User: The target is a zinc-binding alcohol dehydrogenase.

Target sequence: MGGAGAPEWLIREDASQPVLLALYLRQVLGIRSPDELPHLRGIPPRPNDSRSNERTEEAQALLERQWREYWAMTVEPQAHPSPVPLELVDGFETLVALPAEGSDVLQAAIIPHAAEAIAYSQSAHSRYAKDAAAKPGVSYRAYASAIAEHERQVGRRAHSFELNVQVLPLTQRGVWWIGSLTIAVTDGLRGDVVAFDAAIHPIIAELA

Starting minibinder: MKVEDIEFDKIFKNLKEALKYAQEKLGAGEPEFLFPEFVPDFSFAVYRFSNGGYIVYIRLLSDGTAKIAAVER

In silico complex, binder last:
């Protein structure tokens, strides 16, 4: 709900299935880049099977390049338009769309994992949604408090901004920028009021 | 005349009452919580209703009351 009369700031928080699914696929495909992104829990270890160990260095690099493009479009679709049409990938419902050209290695690699990837991302989203619905106001207080403290420190009202927060189902504490207006945070960080407040303040100060 | 029947000025005593009203007026199925949005002074609880594909933004006020802020398809 944007437009004329829009609020000074807007924060969207979600455990997005497309984002969780992309991270699931990264892990099962053995993609390590970017190194700072965490490994999700509850995913079986990559099978010790000769097929994945037989990728050439060139094939693995191409796979990783195609996944990174897919990741960028998934996290911030409006910032990363495709120069060619996107097509839905069979078996992934509406959750995965890849360029009609230039993603054939990725497409072939992800199809065998579709059912498990969808199940994982759906379960993780459902758990977040139930928790968020049961605990209204907890995240709001942290964000609003950080903004109010920033305003006191700088002696002015916060600039208008938008922030998207992607919640990851991890018990460790972590926060990362994953897009120009998008961060990822872990459940472990969100659940620790003191740590979450401390982690959010510098992010708010940078945007506001 | 489903969306036009919604009284956006109406204050409900809680979230459940707002959801029940929206379901009835829209002729829609069960609501599914999607995610919150946070803005100055309040938050929205965003719901998708089955049967019709409506997205409903419920404004949650500090005293626990609720208002329907927007309906989208």
């Amino acid at each position: 709900m944007g437009g004329a009369g829009a609020p000074e700031w807007l924060i969207r928080e979600d455990a997005s299935q497309p984002v969780l699914l992309a991270l699931y696929l990264r892990q099962v495909l053995g993609i390590r880049s970017p190194d700072e992104l965490p490994h999700l829990r509850g995913i079986p270890p990559r099978p010790n099977d000769s097929r994945s160990n037989e990728r050439t260095e060139e094939a693995q690099a191409l796979l990783e390049r195609q996944w990174r493009e897919y990741w960028a479009m998934t996290v911030e679709p409006q910032a990363h338009p495709s120069p060619v049409p996107l097509e839905l990938v069979d078996g992934f419902e509406t959750l995965v769309a890849l360029p009609a050209e230039g993603s054939d290695v990725l497409q072939a690699a992800i199809i065998p994992h579709a059912a498990e990837a969808i199940a994982y991302s759906q379960s993780a989203h459902s758990r977040y949604a139930k928790d968020a619905a049961a605990k209204p106001g907890v995240s709001y207080r942290a964000y609003a408090s950080a903004i109010a403290e920033h305003e006191r420190q700088v002696g002015r009202r916060a600039h208008s901004f938008e922030l998207n927060v992607q919640v990851l189902p991890l018990t460790q504490r972590g926060v990362w920028w994953i897009g120009s207006l998008t961060i990822a945070v872990t459940d472990g960080l969100r659940g620790d009021v003191v740590a979450f407040d401390a982690a959010i303040h510098p992010i708010i100060a940078e945007l506001a | 005349m489903k969306v036009e029947d919604i009284e956006f000025d109406k204050i409900f005593k809680n979230l459940k009452e707002a959801l029940k009203y929206a379901q009835e007026k829209l002729g829609a199925g069960e609501p599914e919580f999607l995610f919150p949005e946070f803005v100055p002074d309040f938050s929205f609880a965003v719901y998708r209703f089955s049967n019709g594909g409506y997205i409903v933004y419920i404004r949650l006020l500090s005293d626990g009351t609720a208002k329907i802020a927007a309906v989208e398809r």

Advisor: Every structure and change in binding described here is predicted, not measured.

User: Round 1 mutates the binder from P to T at position 36, in its first strand, where the proline rests against target E13. What happens?

Advisor: The mutation is predicted to be highly advantageous, and this becomes the working design. T36 forms a backbone-to-backbone hydrogen bond with E13, probably because it has the amide hydrogen that proline lacks. Binder L15 and L60 gain contact with target A133 and P136, while binder F33 shifts from target A132 and A133 to Y128.

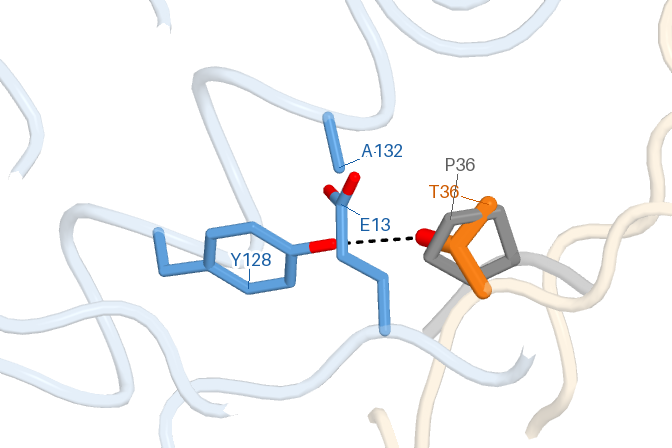
P to T at position 36 near target E13, Y128 and A132, with the old side chain gray, the new orange and target residues blue. The close-ups each come from a single predicted structure, whose polar contacts are dashed; only those that persist from model to model count as bonds in the text.

User: Round 2 pairs L to R at position 34 with E to F at position 37. L34 grazes target D14; E37 touches target L10 and salt-bridges R12.

Advisor: The pair is predicted to be severely damaging, and no reliable binding arrangement emerges. Losing the salt bridge is a plausible cause, though neither mutation is isolated.

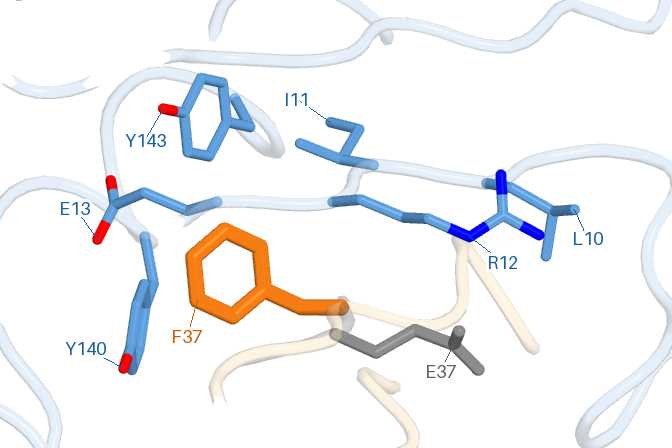
E to F at position 37, with target L10, R12 and Y140.

User: What about round 3, F to V at position 33 and T to K at position 36? F33 lies against target Y128 and A129, its backbone hydrogen-bonded to H125; T36 bonds to target E13.

Advisor: The prediction is that they are very damaging. The binder cannot be placed with confidence, so contacts cannot apportion the blame.

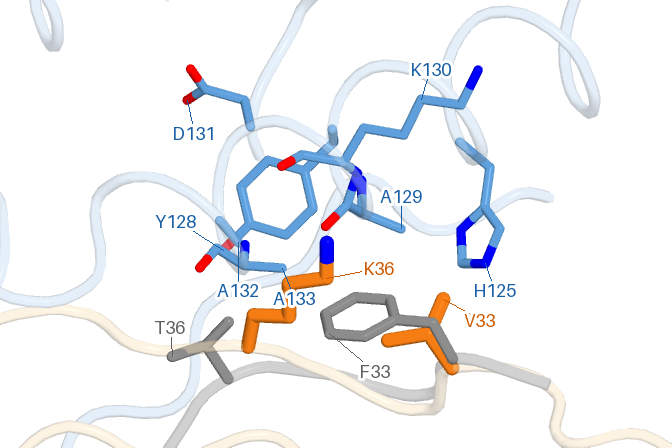
F to V at position 33 and T to K at position 36, overlaid on the earlier pose near target H125, Y128 and A129.

User: Round 4 is Y to T at position 57, a third-strand residue that brushes target R12.

Advisor: This is predicted to be damaging. T57 has no lasting target contact, and binder L60 leaves target P136. The aromatic ring may help support the binder's own fold.

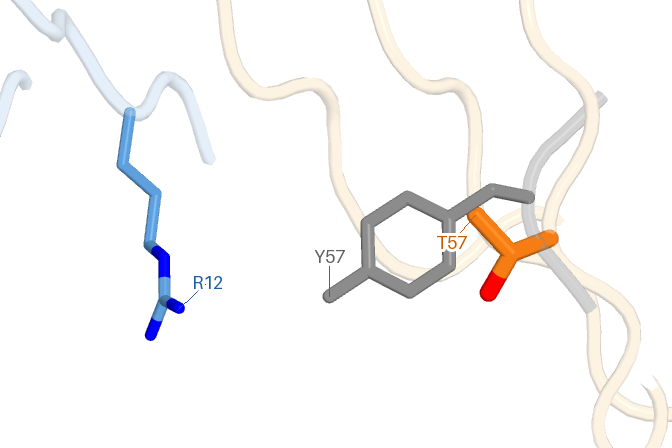
Y to T at position 57, with target R12.

User: Round 5 makes F to Q at position 33, replacing the ring against target Y128 and A129. How does it fare?

Advisor: It is predicted to be strongly damaging. Q33 keeps the bond to target H125 and the A129 contact but loses Y128, and binder L60 again leaves target P136. A flexible polar chain probably substitutes poorly for aromatic packing.

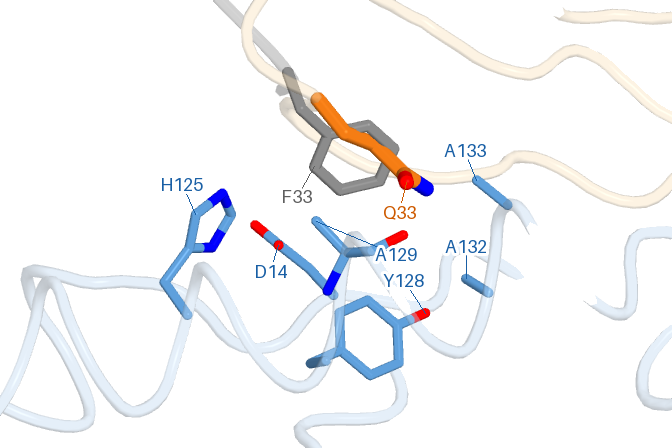
F to Q at position 33, with target H125, Y128 and A129.

User: Round 6 is P to N at position 40, in a loop where the proline sits against target W9.

Advisor: A very damaging effect is predicted. N40 hydrogen-bonds to the W9 backbone, but the ring packing disappears and binder V39 loses target L10. The new bonds apparently cannot replace proline's fit and rigidity.

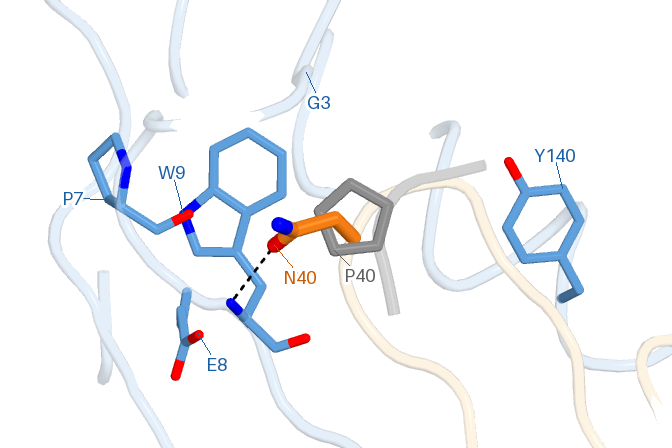
P to N at position 40, with target P7, E8 and W9.

User: Round 7 tries F to V at position 33 alone, at the contact with target Y128 and A129.

Advisor: By itself, it is predicted to be severely damaging. V33 retains target H125 and A129 but misses Y128, and binder L15 and L60 lose their target contacts. Being hydrophobic seems insufficient without the ring's reach.

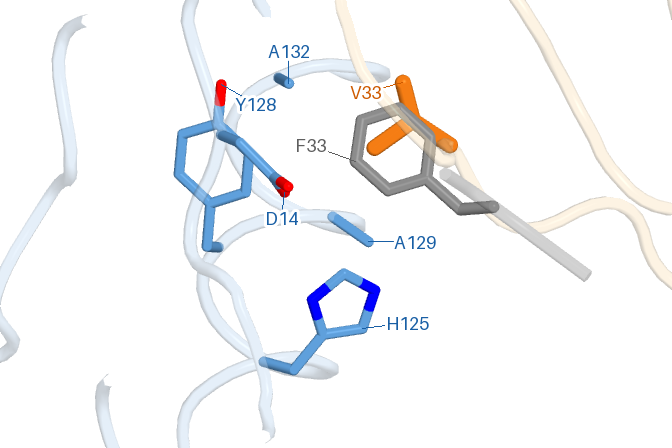
F to V at position 33, with target H125, Y128 and A129.

User: Round 8 combines F to R at position 35 with F to E at position 42. F35 lies against target R12 and D14, while F42, in the second strand, skims target Y140.

Advisor: Together they are predicted to be advantageous, and both join the working design. R35 keeps both contacts despite the like charge of R12, E42 still skims Y140, and binder F33 adds packing against target H125. Polar side chains may suit these sites, with arginine near acidic D14, but neither mutation can be credited alone.

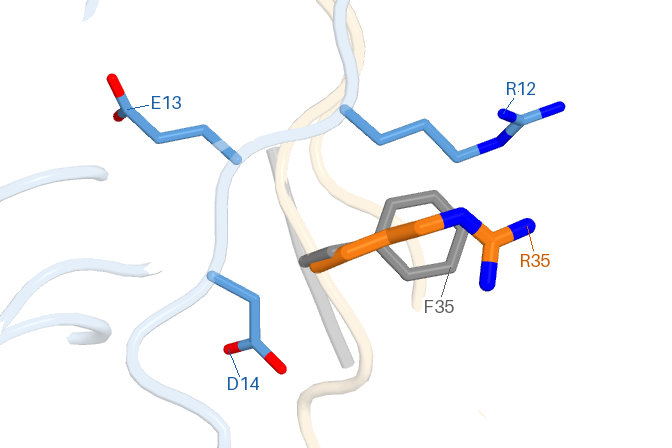
F to R at position 35, with target R12, E13 and D14.

User: Round 9 has P to F at position 40 and D to F at position 41. P40 touches target W9, and the D41 backbone bonds to target Y140.

Advisor: These are predicted to be highly damaging, leaving no dependable model of the complex. Two bulky rings may distort the loop.

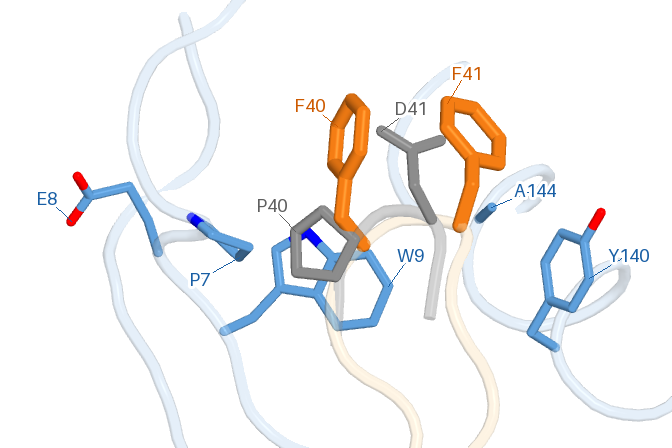
P to F at position 40 and D to F at position 41, with target W9 and Y140.

User: Round 10 makes F to K at position 38 and L to V at position 61. F38 nestles among target W9, I11, E13, S139, Y140 and Y143, pairing backbones with I11; third-strand L61 grazes target P136.

Advisor: The combination is predicted to be very damaging. K38 keeps the backbone bond and gains a salt bridge to E13, but stops packing against W9 and I11. This largely hydrophobic pocket probably disfavors a charge, though V61, still grazing P136, could contribute.

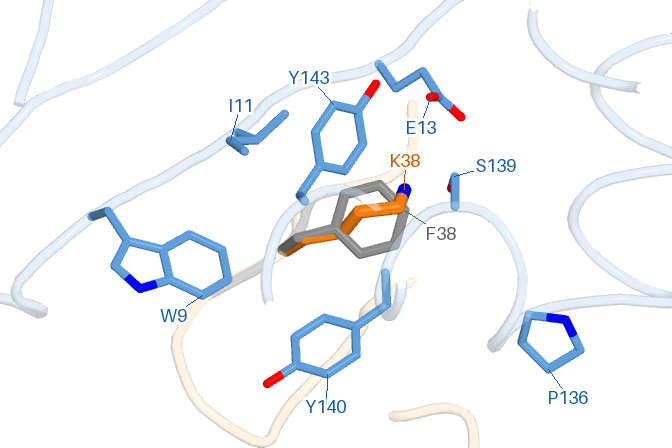
F to K at position 38, with target W9, I11, E13 and Y143.

User: And round 11, E to V at position 37 with F to W at position 38? These residues supply the salt bridge to target R12 and fill that pocket.

Advisor: The predicted result is severely damaging. V37 touches only target L10, W38 loses target W9, and binder T36 loses a hydrogen bond to target Y128. The missing charge, the larger ring or both could be responsible.

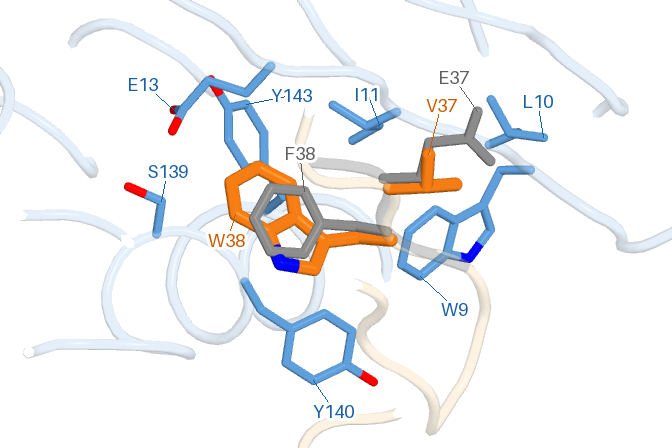
E to V at position 37 and F to W at position 38, with target W9, L10 and I11.

User: Round 12 is L to Y at position 34 with F to G at position 44. L34 brushes target D14; second-strand F44 has no consistent target contact.

Advisor: They are predicted to be strongly damaging. Y34 only skims target D14 and H125, and G44 stays off the target, so contacts explain little. Glycine might destabilize the binder's sheet.

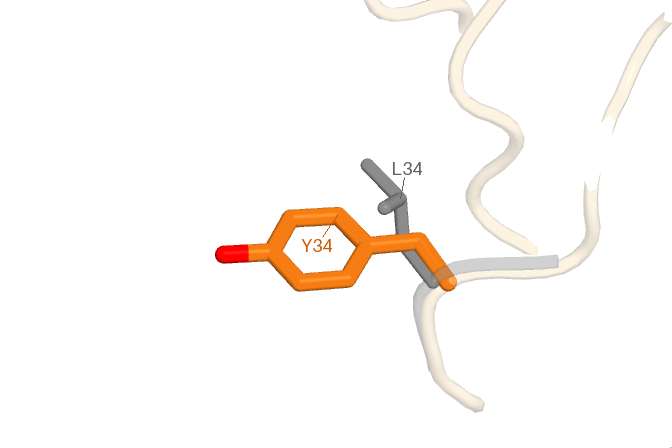
L to Y at position 34, with no target residue near enough to draw.

User: Round 13 makes P to D at position 40, beside target W9. What follows?

Advisor: Aspartate is predicted to be highly damaging here. It hydrogen-bonds to target E8, W9 and Y140, but binder V39 loses target L10 and binder D41 loses its bond to Y140. The loop probably rearranges without proline.

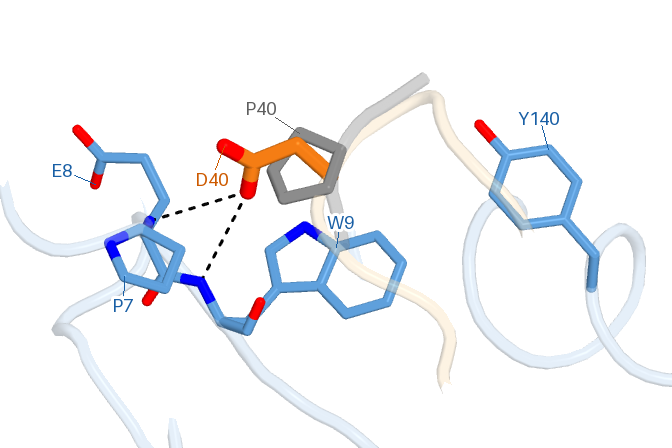
P to D at position 40, with target E8, W9 and Y140.

User: Round 14 is R to K at position 35, where arginine lies against target R12 and D14.

Advisor: The swap is predicted to be damaging. K35 keeps D14 and stays near the positive charge of R12 without packing against it, while binder E37 gains a bond to target M1. Arginine's broad, flat tip may pack well enough to offset the repulsion.

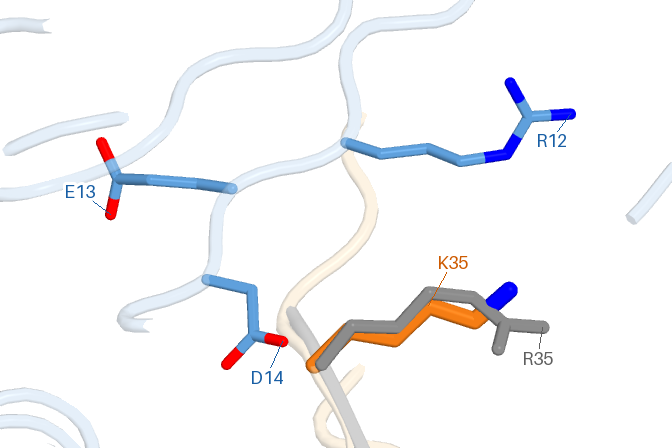
R to K at position 35, with target R12 and D14.

User: Round 15 pairs F to Y at position 33 with P to I at position 40. F33 touches target H125, Y128 and A129; P40 touches target W9.

Advisor: A very damaging outcome is predicted. Y33 adds target A132 and a bond to E13 but stops packing against H125, and binder T36 loses its bond to target Y128. I40 still touches W9. Either the added hydroxyl or a looser loop might explain it.

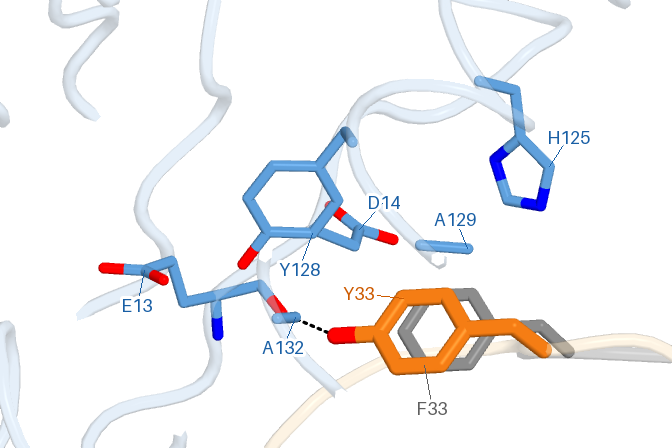
F to Y at position 33, with target E13, H125, Y128 and A132.

User: How about round 16, P to Y at position 40, at the contact with target W9?

Advisor: It is predicted to be severely damaging, with no trustworthy placement of the binder. A large aromatic seems no substitute for proline's compact, constrained ring.

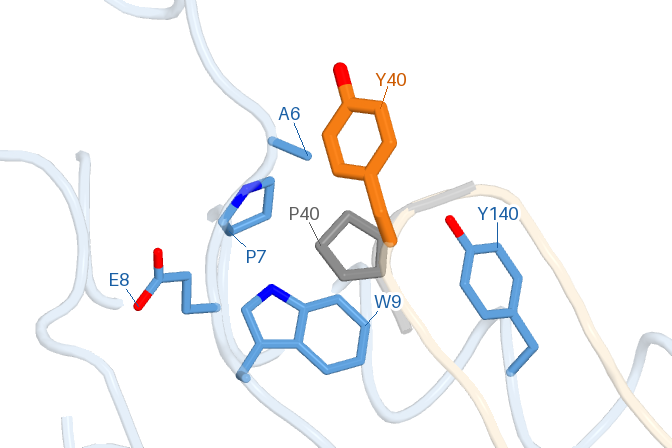
P to Y at position 40, with target P7, W9 and Y140.

User: Round 17 brings P to M at position 40 and E to V at position 42. P40 meets target W9, and E42 grazes target Y140.

Advisor: This pair is predicted to be strongly damaging, and the binder's position is uncertain. Losing proline could suffice, judging by the single mutations there.

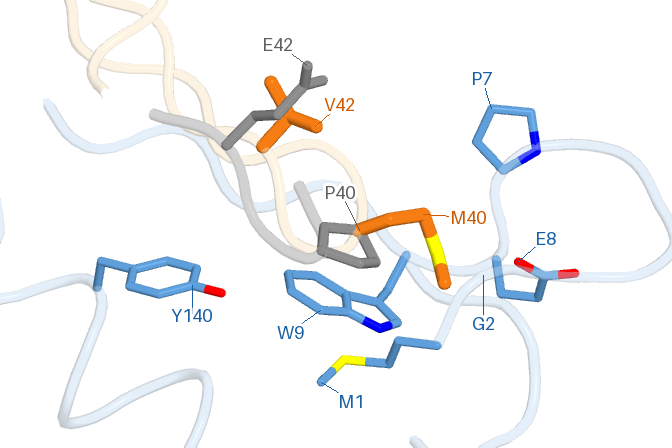
P to M at position 40 and E to V at position 42, with target W9 and Y140.

User: Round 18 combines L to R at position 34 with Y to F at position 57. L34 skims target D14, and Y57 now has no stable target contact.

Advisor: These are predicted to be tolerated, with little net change, so the working design stays. R34 brushes target D14 and H125, and F57 touches target M1. This hints that position 37 drives the loss in round 2, although the accompanying mutations differ.

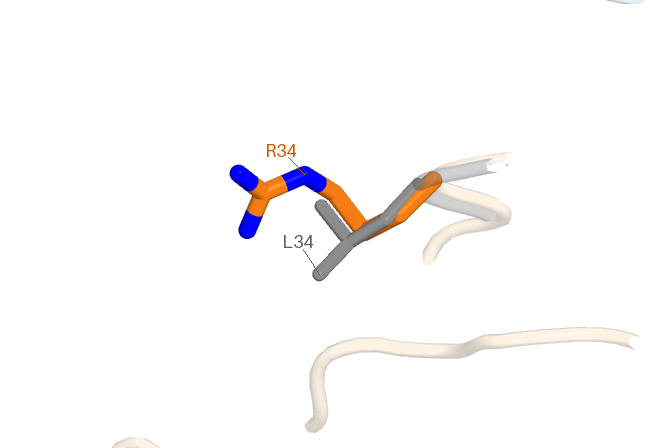
L to R at position 34, with no target residue near enough to draw.

User: Which design is best overall?

Advisor: The round 8 design, carrying R35, T36 and E42, is predicted to bind far better than the start, with a confidently modelled interface.

Its sequence: MKVEDIEFDKIFKNLKEALKYAQEKLGAGEPEFLRTEFVPDESFAVYRFSNGGYIVYIRLLSDGTAKIAAVER

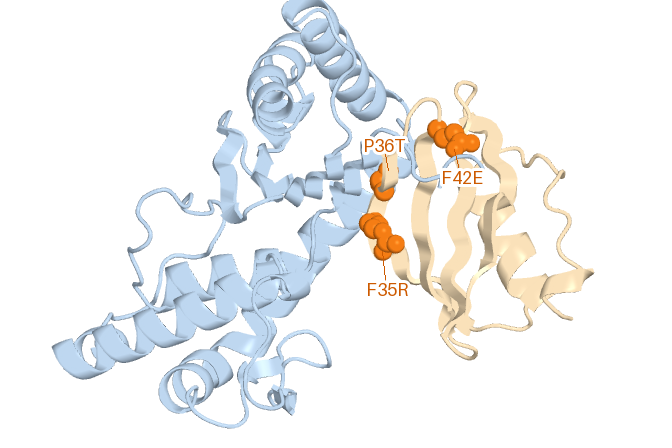
The final complex, target pale blue and binder pale orange, with side chains that differ from the start as orange spheres.

User: What does this target want from a binder?

Advisor: The predictions favor a binder strand that pairs backbones with target I11 and E13, with threonine rather than proline at position 36. Along it, they favor F33 against target H125, Y128 and A129, and F38 in the pocket lined by target W9, I11, Y140 and Y143. Arginine is preferred to lysine at position 35, and E37 supplies a salt bridge to target R12, though evidence for positions 37 and 38 comes only from paired mutations. In the following loop, P40 against target W9 outranks every replacement tried.

They disfavor trading ring packing for extra polar bonds, and probably also removing the binder's aromatics at positions 44 and 57, even though these hardly meet the target.